# Tuning a nanobody against FliW

The target is the flagellar assembly factor FliW from Brevibacillus: MTQSQAIQSMELSFPDGVPGFPQLSRFQMTQEEAGQPFFSLKSLEDEQVGFWMIDPFPFFPQYEFTLAEAVKKQLQIEEGTPLSVRTVITVRNEGDVTVNLKAPIIINEEKALAKQVILNDENYGIRQPLFQRPKAASE

The starting nanobody, numbered sequentially along the chain: EVQLVESGGGLVQTGDSLRLSCAASGSISDAESVAWFRQAPGKQRELVARVQDKVALIYADFAKVRFTISRDTAKQTVYLQMSSLRPEDTAVYYCAVRLDGRRYWGQGTQVTVSS

A model of the two together, with the target as the first chain:
């Protein structure tokens, strides 16, 4: 493994699909700009289905959750398995971006397996602001 | 209650490697997670890597290629192997453990990477 192989795009299998699209199991994840925590996830089976994602950890340092045993089995997680975490974002306008912290996408990159997991933790919402919103100066 | 002491930081040059160690004063074998965080001047503390549930290694994206978290359960020690260091990796690195629902922090070790 070398640093010169920063993954720009990779195919991921979602064996159970994603919530809302259980039939779509093949997606392509792309890092949109090298070294930046922004990604797209596009279905290879339905061109109209795609999501924007981030690496949440630079923005939410305390973001932490346990993984259910069923998830670990589905993603073939063994001792020492490296995982990546991505969270879906919604862009409504410049500066109005929210993050779905309730449903992280857990990725075993070595196996190219992924699952969007819905957390039971009430502290994480589906519309968490990514940036501090500007004060309503236009009003 | 556990105390955590980090070591292994220092001044290095771009491209160097470092291994950070975190020694725990008591057993962390049953910890829900053990992790490394870092904090650069003027920035929030951010996750580098975490061992979740003793088995899964969760990395922030910037770390997933260049850094490796590991642990030695016999020594109650957590490691962070850092390679291909860059000036933007300059930060205080903190060890963290979640045990019985509480998070414990070390005092941190400074890593400075010169260009």
């Amino acid at each position: 493994m070398t640093q010169s192989q920063a993954i720009q795009s990779m195919e991921l299998s979602f064996p159970d699909g994603v919530p809302g699209f259980p039939q779509l199991s093949r997606f392509q994840m792309t890092q949109e700009e090298a070294g930046q925590p922004f990604f797209s996830l596009k279905s290879l089976e339905d061109e109209q289905v795609g999501f924007w994602m981030i690496d949440p950890f630079p923005f939410f340092p305390q973001y932490e959750f346990t993984l259910a045993e069923a998830v670990k089995k589905q993603l073939q997680i063994e001792e020492g398995t490296p995982l990546s975490v991505r969270t879906v974002i919604t862009v409504r306008n410049e500066g109005d971006v929210t993050v779905n912290l309730k449903a992280p996408i857990i990725i075993n990159e070595e196996k190219a397996l992924a699952k969007q997991v819905i957390l039971n933790d009430e502290n994480y919402g589906i519309r968490q602001p990514l940036f501090q919103r500007p004060k309503a100066a236009s009003e | 209650e556990v105390q955590l002491v980090e070591s292994g930081g220092g001044l290095v040059q771009t491209g160097d490697s470092l291994r950070l160690s975190c020694a725990a004063s008591g057993s962390i074998s049953d910890a829900e997670s053990v992790a490394w965080f870092r904090q650069a001047p003027g920035k929030q503390r951010e996750l580098v890597a975490r061992v979740q549930d003793k088995v899964a290694l969760i990395y922030a994206d910037f770390a997933k290629v260049r850094f490796t978290i590991s642990r030695d359960t016999a020594k109650q020690t957590v490691y962070l192997q850092m390679s291909s260091l860059r000036p933007e990796d300059t930060a205080v690195y903190y060890c963290a453990v979640r045990l019985d629902g509480r998070r414990y922090w070390g005092q941190g070790t400074q890593v400075t990477v010169s260009s």

All structures and outcomes here come from computation, and none was measured in the lab.

## 1. R50->K

Replacing the binder's R50 in CDR2 with lysine improved predicted affinity over the starting design. The arginine had simply rested against the target's E64, whereas lysine formed a salt bridge with it and a hydrogen bond to the backbone of neighboring Y63. Its compact charged tip may suit this acidic loop well enough to outweigh a loss elsewhere, as the binder's D61 let go of the target's D55. This mutant became the current lead.

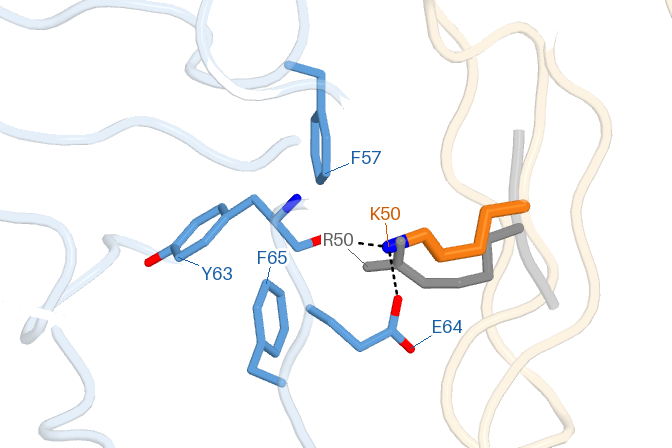
R50->K beside the target's Y63, E64 and F65, with the old side chain in gray, the new one in orange and target residues in blue. In every panel, a dashed line is a polar contact in that particular model; some don't hold up in repeat predictions, and the text doesn't count them.

## 2. D53->G/R98->Q

With D53->G/R98->Q in place, predicted binding was far weaker than for the current lead. D53 in CDR2 had touched the target's T66 and hydrogen-bonded to the backbone of L67, while R98 in CDR3 had lain against the target's E64. The mutant gave no reliable bound structure. Losing a hydrogen-bonding side chain could have hurt, as could losing positive charge near E64, but the effects could not be separated.

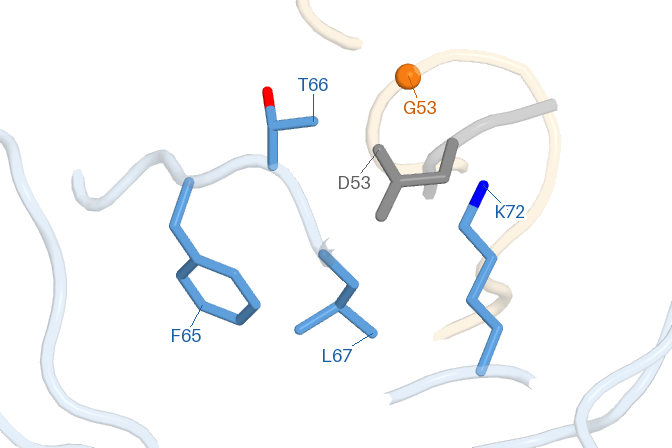
D53->G with the target's F65, T66, L67 and K72.

## 3. V55->K

The V55->K mutant's predicted hold on FliW fell sharply, and it could not be placed on the target with confidence. In CDR2, V55 had sat against the target's E79 and made a main-chain hydrogen bond with G80. Lysine might look like a natural partner for that glutamate, but a long, charged chain may fit poorly where the backbones approach so closely.

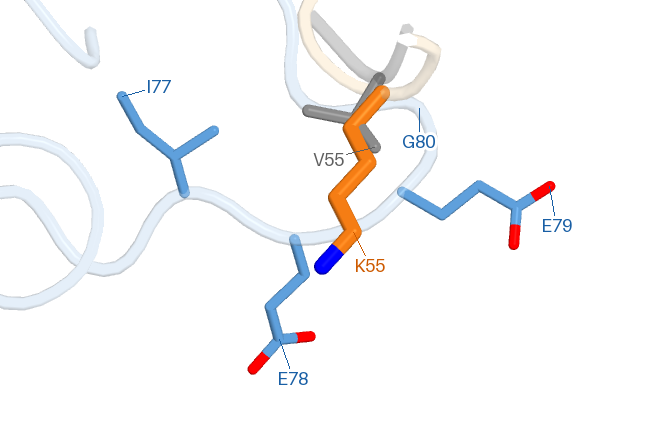
V55->K alongside the target's I77, E78, E79 and G80.

## 4. D53->W/A56->M

The D53->W/A56->M mutant was predicted to bind much less tightly than the current lead. Both replacements added bulk to CDR2, where D53 had met the target's T66 and L67, and the small A56 had nestled against its L83. No trustworthy pose emerged. Crowding is a plausible cause, though tryptophan also removed the aspartate's hydrogen-bonding carboxylate, and neither replacement could be blamed alone.

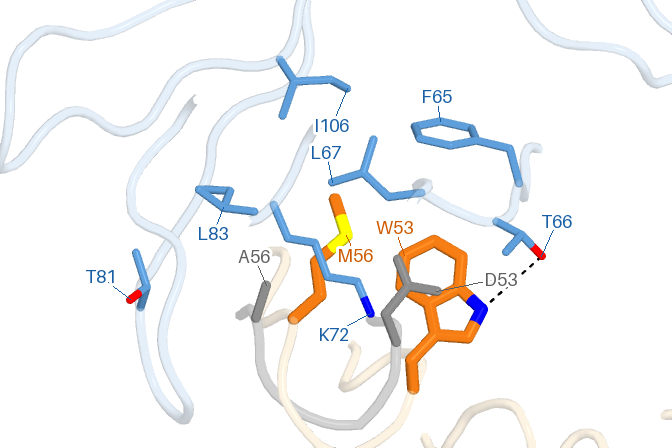
D53->W/A56->M among target residues including T66, L67, K72 and L83.

## 5. A56->Y

Next to the current lead, A56->Y bound worse in the predictions. Alanine had contacted only the target's L83. Tyrosine kept that contact, reached L67 and I77, and hydrogen-bonded to the L67 backbone. These gains did not explain the decline, although fitting a large ring between the chains may have carried a cost of its own.

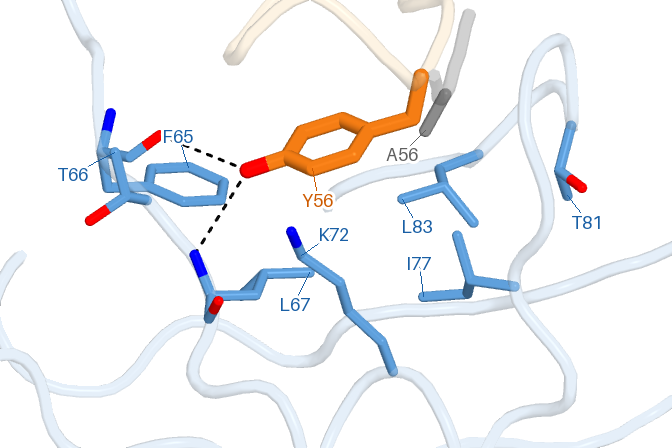
A56->Y with the target's L67, I77 and L83.

## 6. S33->G/L57->P

Predicted affinity dropped steeply with S33->G/L57->P, and no convincing complex was found. S33 in CDR1 had hydrogen-bonded to the target's E64, which a glycine has no hydroxyl to do. L57 in CDR2 had paired its backbone with those of the target's T81 and L83, as adjacent strands do in a sheet. Proline lacks an amide hydrogen and could have disrupted that pairing, though the loss of serine may also have contributed.

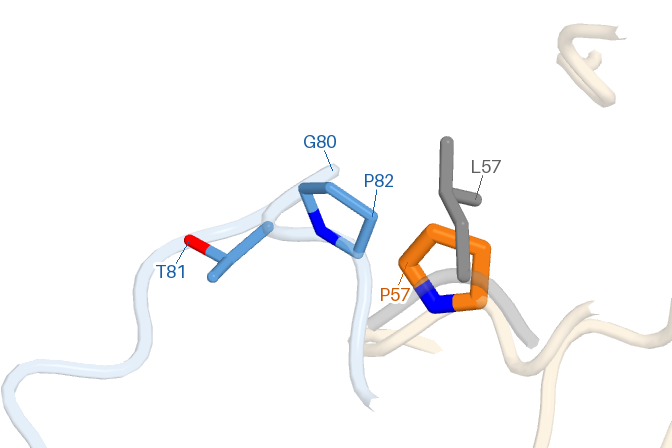
L57->P next to the target's G80, T81 and P82.

## 7. L57->Y

With L57->Y, modelled binding was weaker than for the current lead. Like leucine, tyrosine touched the target's G80 and kept the backbone bond to L83. It added contact with E79 but lost the bond to T81. Nearby, the binder's V55 gained contact with the target's K72 while giving up its backbone bond to G80, and A56 came away from L83. The ring seemed to nudge this stretch of CDR2 out of position.

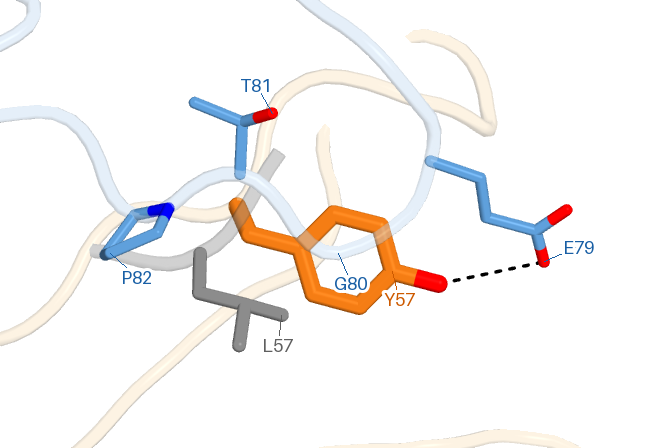
L57->Y with the target's E79, G80, T81 and P82.

## 8. R98->L/R103->E

The R98->L/R103->E mutant's predicted engagement with FliW faded dramatically, leaving no dependable pose. Both arginines sat in CDR3. R98 had leaned on the target's E64, while R103 had formed a salt bridge with it and hydrogen-bonded to the side chain and backbone of Q62. Together the replacements removed positive charge and brought negative charge toward a glutamate, so repulsion is a reasonable suspect.

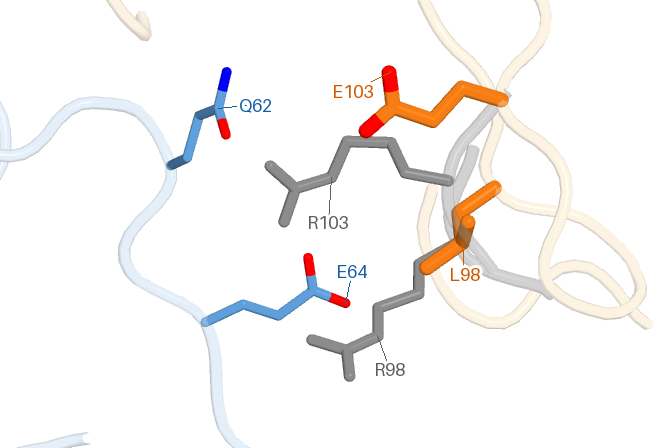
R98->L/R103->E near the target's Q62 and E64.

## 9. K50->H/I58->V

K50->H/I58->V was computed to bind far less tightly than the current lead, and its placement on FliW was uncertain. Histidine, shorter than lysine and mostly neutral, was unlikely to reproduce K50's bonds to the target's E64 and Y63. Valine trimmed a carbon from I58 in CDR2, which had pressed against the target's hydrophobic F57 and V85. Either change, or both, could have been responsible.

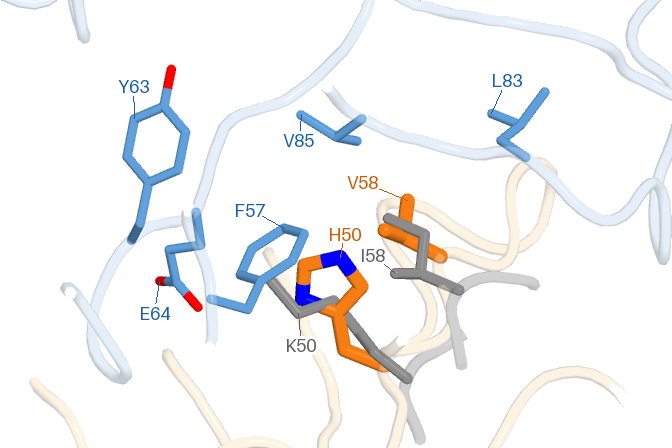
K50->H/I58->V with the target's F57, Y63, E64 and V85.

## 10. Q52->L

Compared with the current lead, Q52->L was predicted to bind far better. The glutamine in CDR2 had touched the target's F65 and hydrogen-bonded to its backbone. Leucine gave up that bond and kept the contact. A nonpolar side chain probably suited the phenylalanine better, with no polar amide to strip of water on binding. This mutant became the current lead, carrying K50 and L52.

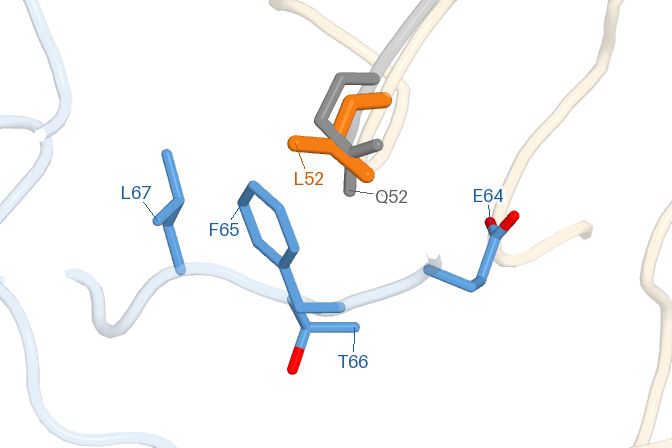
Q52->L beside the target's E64, F65, T66 and L67.

## 11. L57->I

L57->I brought a decline in predicted affinity from the current lead. Isoleucine preserved the backbone bonds to the target's T81 and L83 and still touched G80, but it no longer packed against T81. Branching closer to the backbone may have made it a poorer fit than leucine, despite their identical composition.

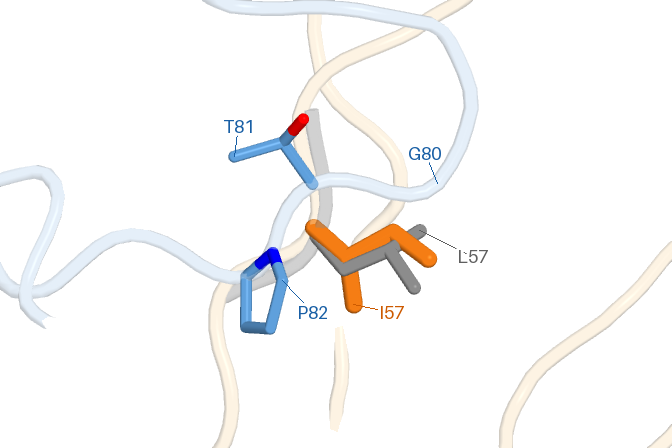
L57->I with the target's G80, T81 and P82.

## 12. K50->R

With K50->R restoring the original arginine, predicted binding was much weaker than for the current lead. This time arginine matched lysine's salt bridge to the target's E64 and hydrogen bond to the Y63 backbone, and also packed against E64. The binder's R98 gained a salt bridge to E64, while its D61 moved close to the target's like-charged D55. That repulsion may have mattered, but the contacts did not readily account for so large a drop. As in the first mutant, the predictions preferred lysine.

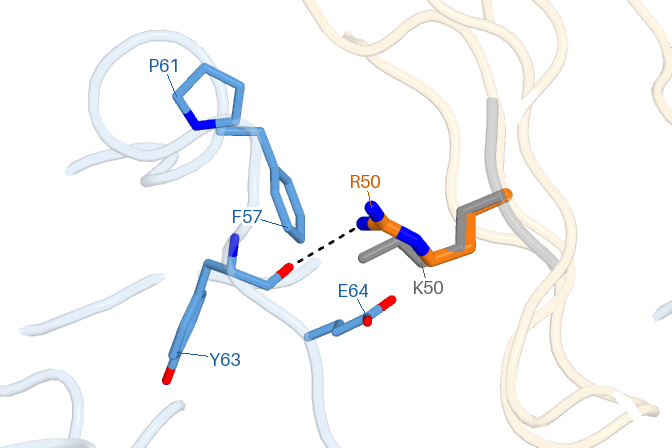
K50->R near the target's F57, P61, Y63 and E64.

## 13. D53->S/A56->G

The D53->S/A56->G mutant's predicted grip on FliW strengthened. In the current lead, D53 had touched the target's T66 and formed a salt bridge with K72, a helix residue. Serine gave those up but kept the hydrogen bond to the L67 backbone, and its own backbone bonded to K72. Where A56 had packed against the target's L83, glycine only grazed I77, T81 and L83.

Meanwhile, the binder's V55 gained contact with the target's I77 and E78. Smaller residues may have let CDR2 settle closer, though the credit belongs to the pair. Both replacements joined K50 and L52 in the current lead.

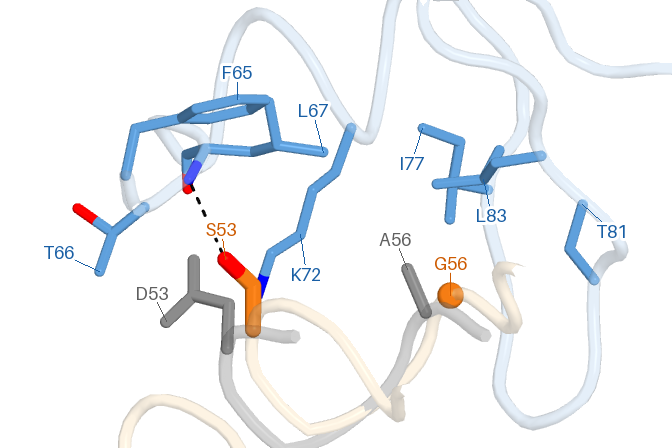
D53->S/A56->G with the target's L67, K72, I77, T81 and L83.

## 14. L52->N/I58->V

L52->N/I58->V was expected to bind far less tightly than the current lead and yielded no credible bound structure. L52 had been resting on the target's F65 and L67, and I58 on its F57, L83 and V85. A polar asparagine and a shorter valine probably covered these hydrophobic surfaces less well. I58->V had again been paired with another replacement, so its own effect remained unknown.

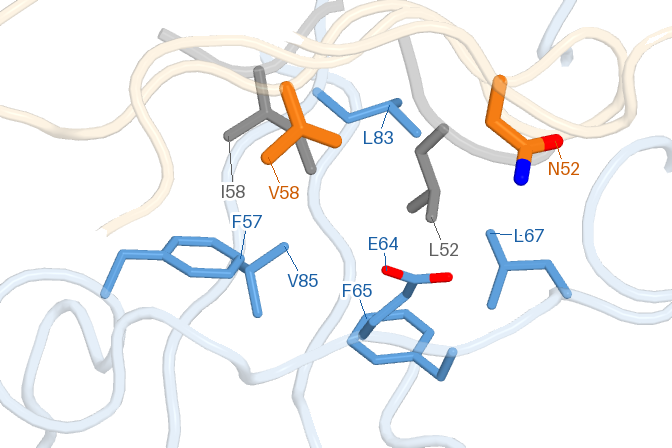
L52->N/I58->V with the target's F57, F65, L67, L83 and V85.

## 15. L57->F

Against the current lead, L57->F fared worse in predicted binding. Phenylalanine retained leucine's contact with the target's G80 and its backbone bonds to T81 and L83, so the contacts offered no explanation. Taken with the tyrosine and isoleucine mutants, the result suggested that leucine's particular shape mattered here.

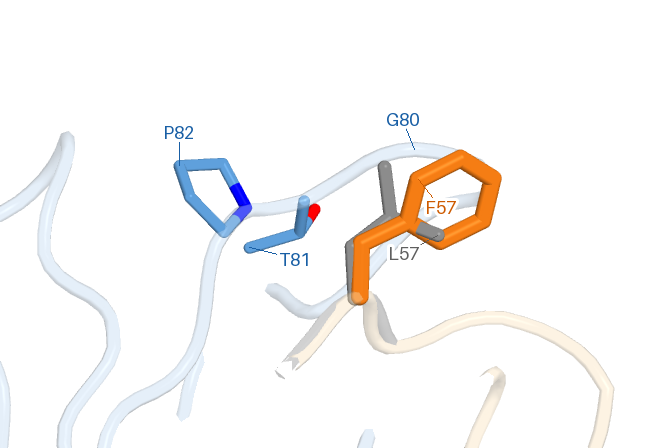
L57->F beside the target's G80, T81 and P82.

## 16. V55->Y

V55->Y lowered predicted affinity relative to the current lead. Valine had been tucked among the target's K72, I77, E78 and E79. Tyrosine kept the glutamate contacts and the backbone bond to G80 but lost K72 and I77, and the binder's S53 also lost its backbone bond to K72. Like lysine earlier, it may have been too large for this spot.

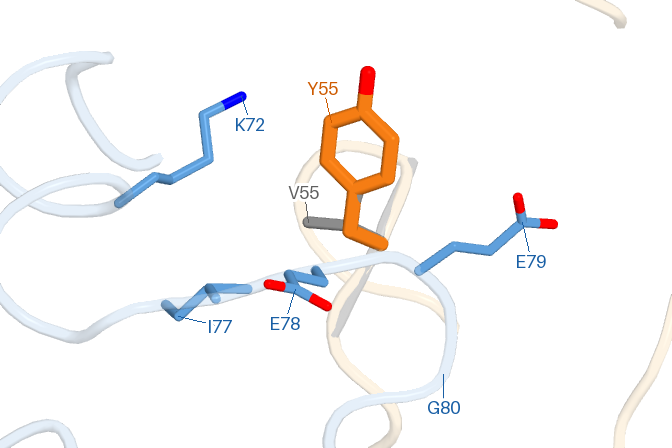
V55->Y with the target's K72, I77, E78, E79 and G80.

## 17. R98->G/R103->L

With R98->G/R103->L, computed binding was weaker than for the current lead. Glycine hardly reached the target's E64, which R98 had leaned on. Leucine touched the target's Q62 but lost R103's hydrogen bond to that backbone and its salt bridge to E64.

CDR2 shifted too. K50 lost its bond to the target's Y63, L52 left L67, and V55 left I77. In exchange, K50 touched the target's F57, and S53 packed on L67 and hydrogen-bonded to K72. Reduced positive charge around E64 plausibly contributed to the decline, and the current lead stood.

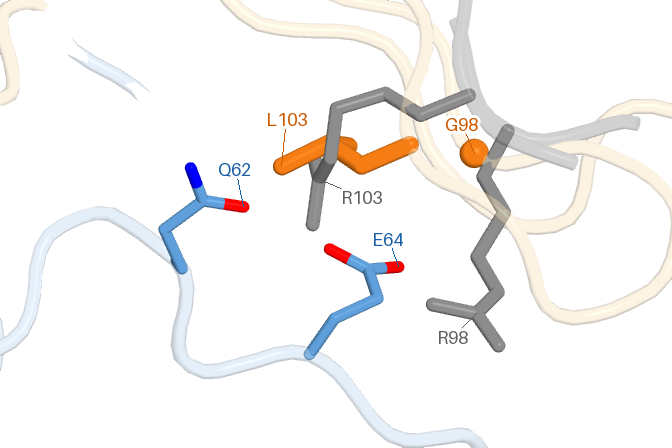
R98->G/R103->L near the target's Q62 and E64.

## The best design and what FliW wants

The best design was mutant 13, which carried R50->K/Q52->L/D53->S/A56->G. It had a confidently modelled interface and was predicted to bind far better than the starting nanobody.

Its sequence: EVQLVESGGGLVQTGDSLRLSCAASGSISDAESVAWFRQAPGKQRELVAKVLSKVGLIYADFAKVRFTISRDTAKQTVYLQMSSLRPEDTAVYYCAVRLDGRRYWGQGTQVTVSS

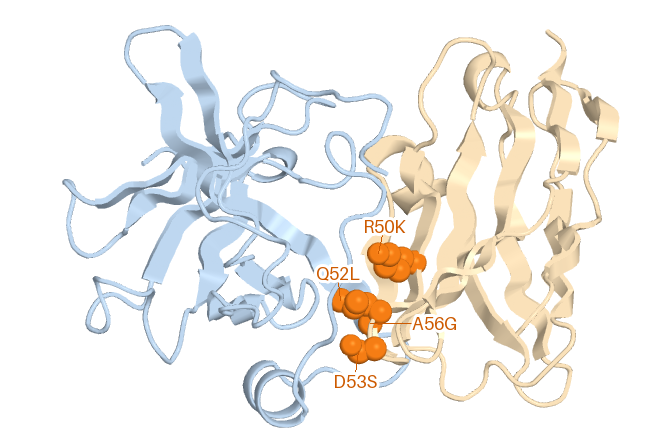
The final complex, with FliW in pale blue, the nanobody in pale orange and side chains that differ from the start as orange spheres.

The predictions favored an interface carried largely by CDR2. The backbones of the binder's V55 and L57 paired with the target's G80, T81 and L83, and compact valine at 55 and leucine at 57 beat every alternative tried. Hydrophobic side chains covered the nonpolar surfaces nearby, with the binder's L52 on the target's F65 and L67, and its I58 on F57, L83 and V85. At binder positions 53 and 56, the preferred combination was a small, hydrogen-bonding serine and a glycine.

Around the target's E64, the predictions favored positive charge and hydrogen-bond donors. Lysine was preferred to arginine at binder position 50, supported by S33 in CDR1 and R98 and R103 in CDR3, although those supporting residues were only ever changed in paired replacements.

The predictions argued against large side chains at binder positions 55 and 56, aromatic rings at 57, polar amides at 52, and stripping the arginines from CDR3. Proline in the paired strand and an acid near the target's E64 also looked risky, though neither was tested alone. Extra contacts were no guarantee of progress, and the largest predicted gain came from giving up a hydrogen bond to put a leucine against the target's F65.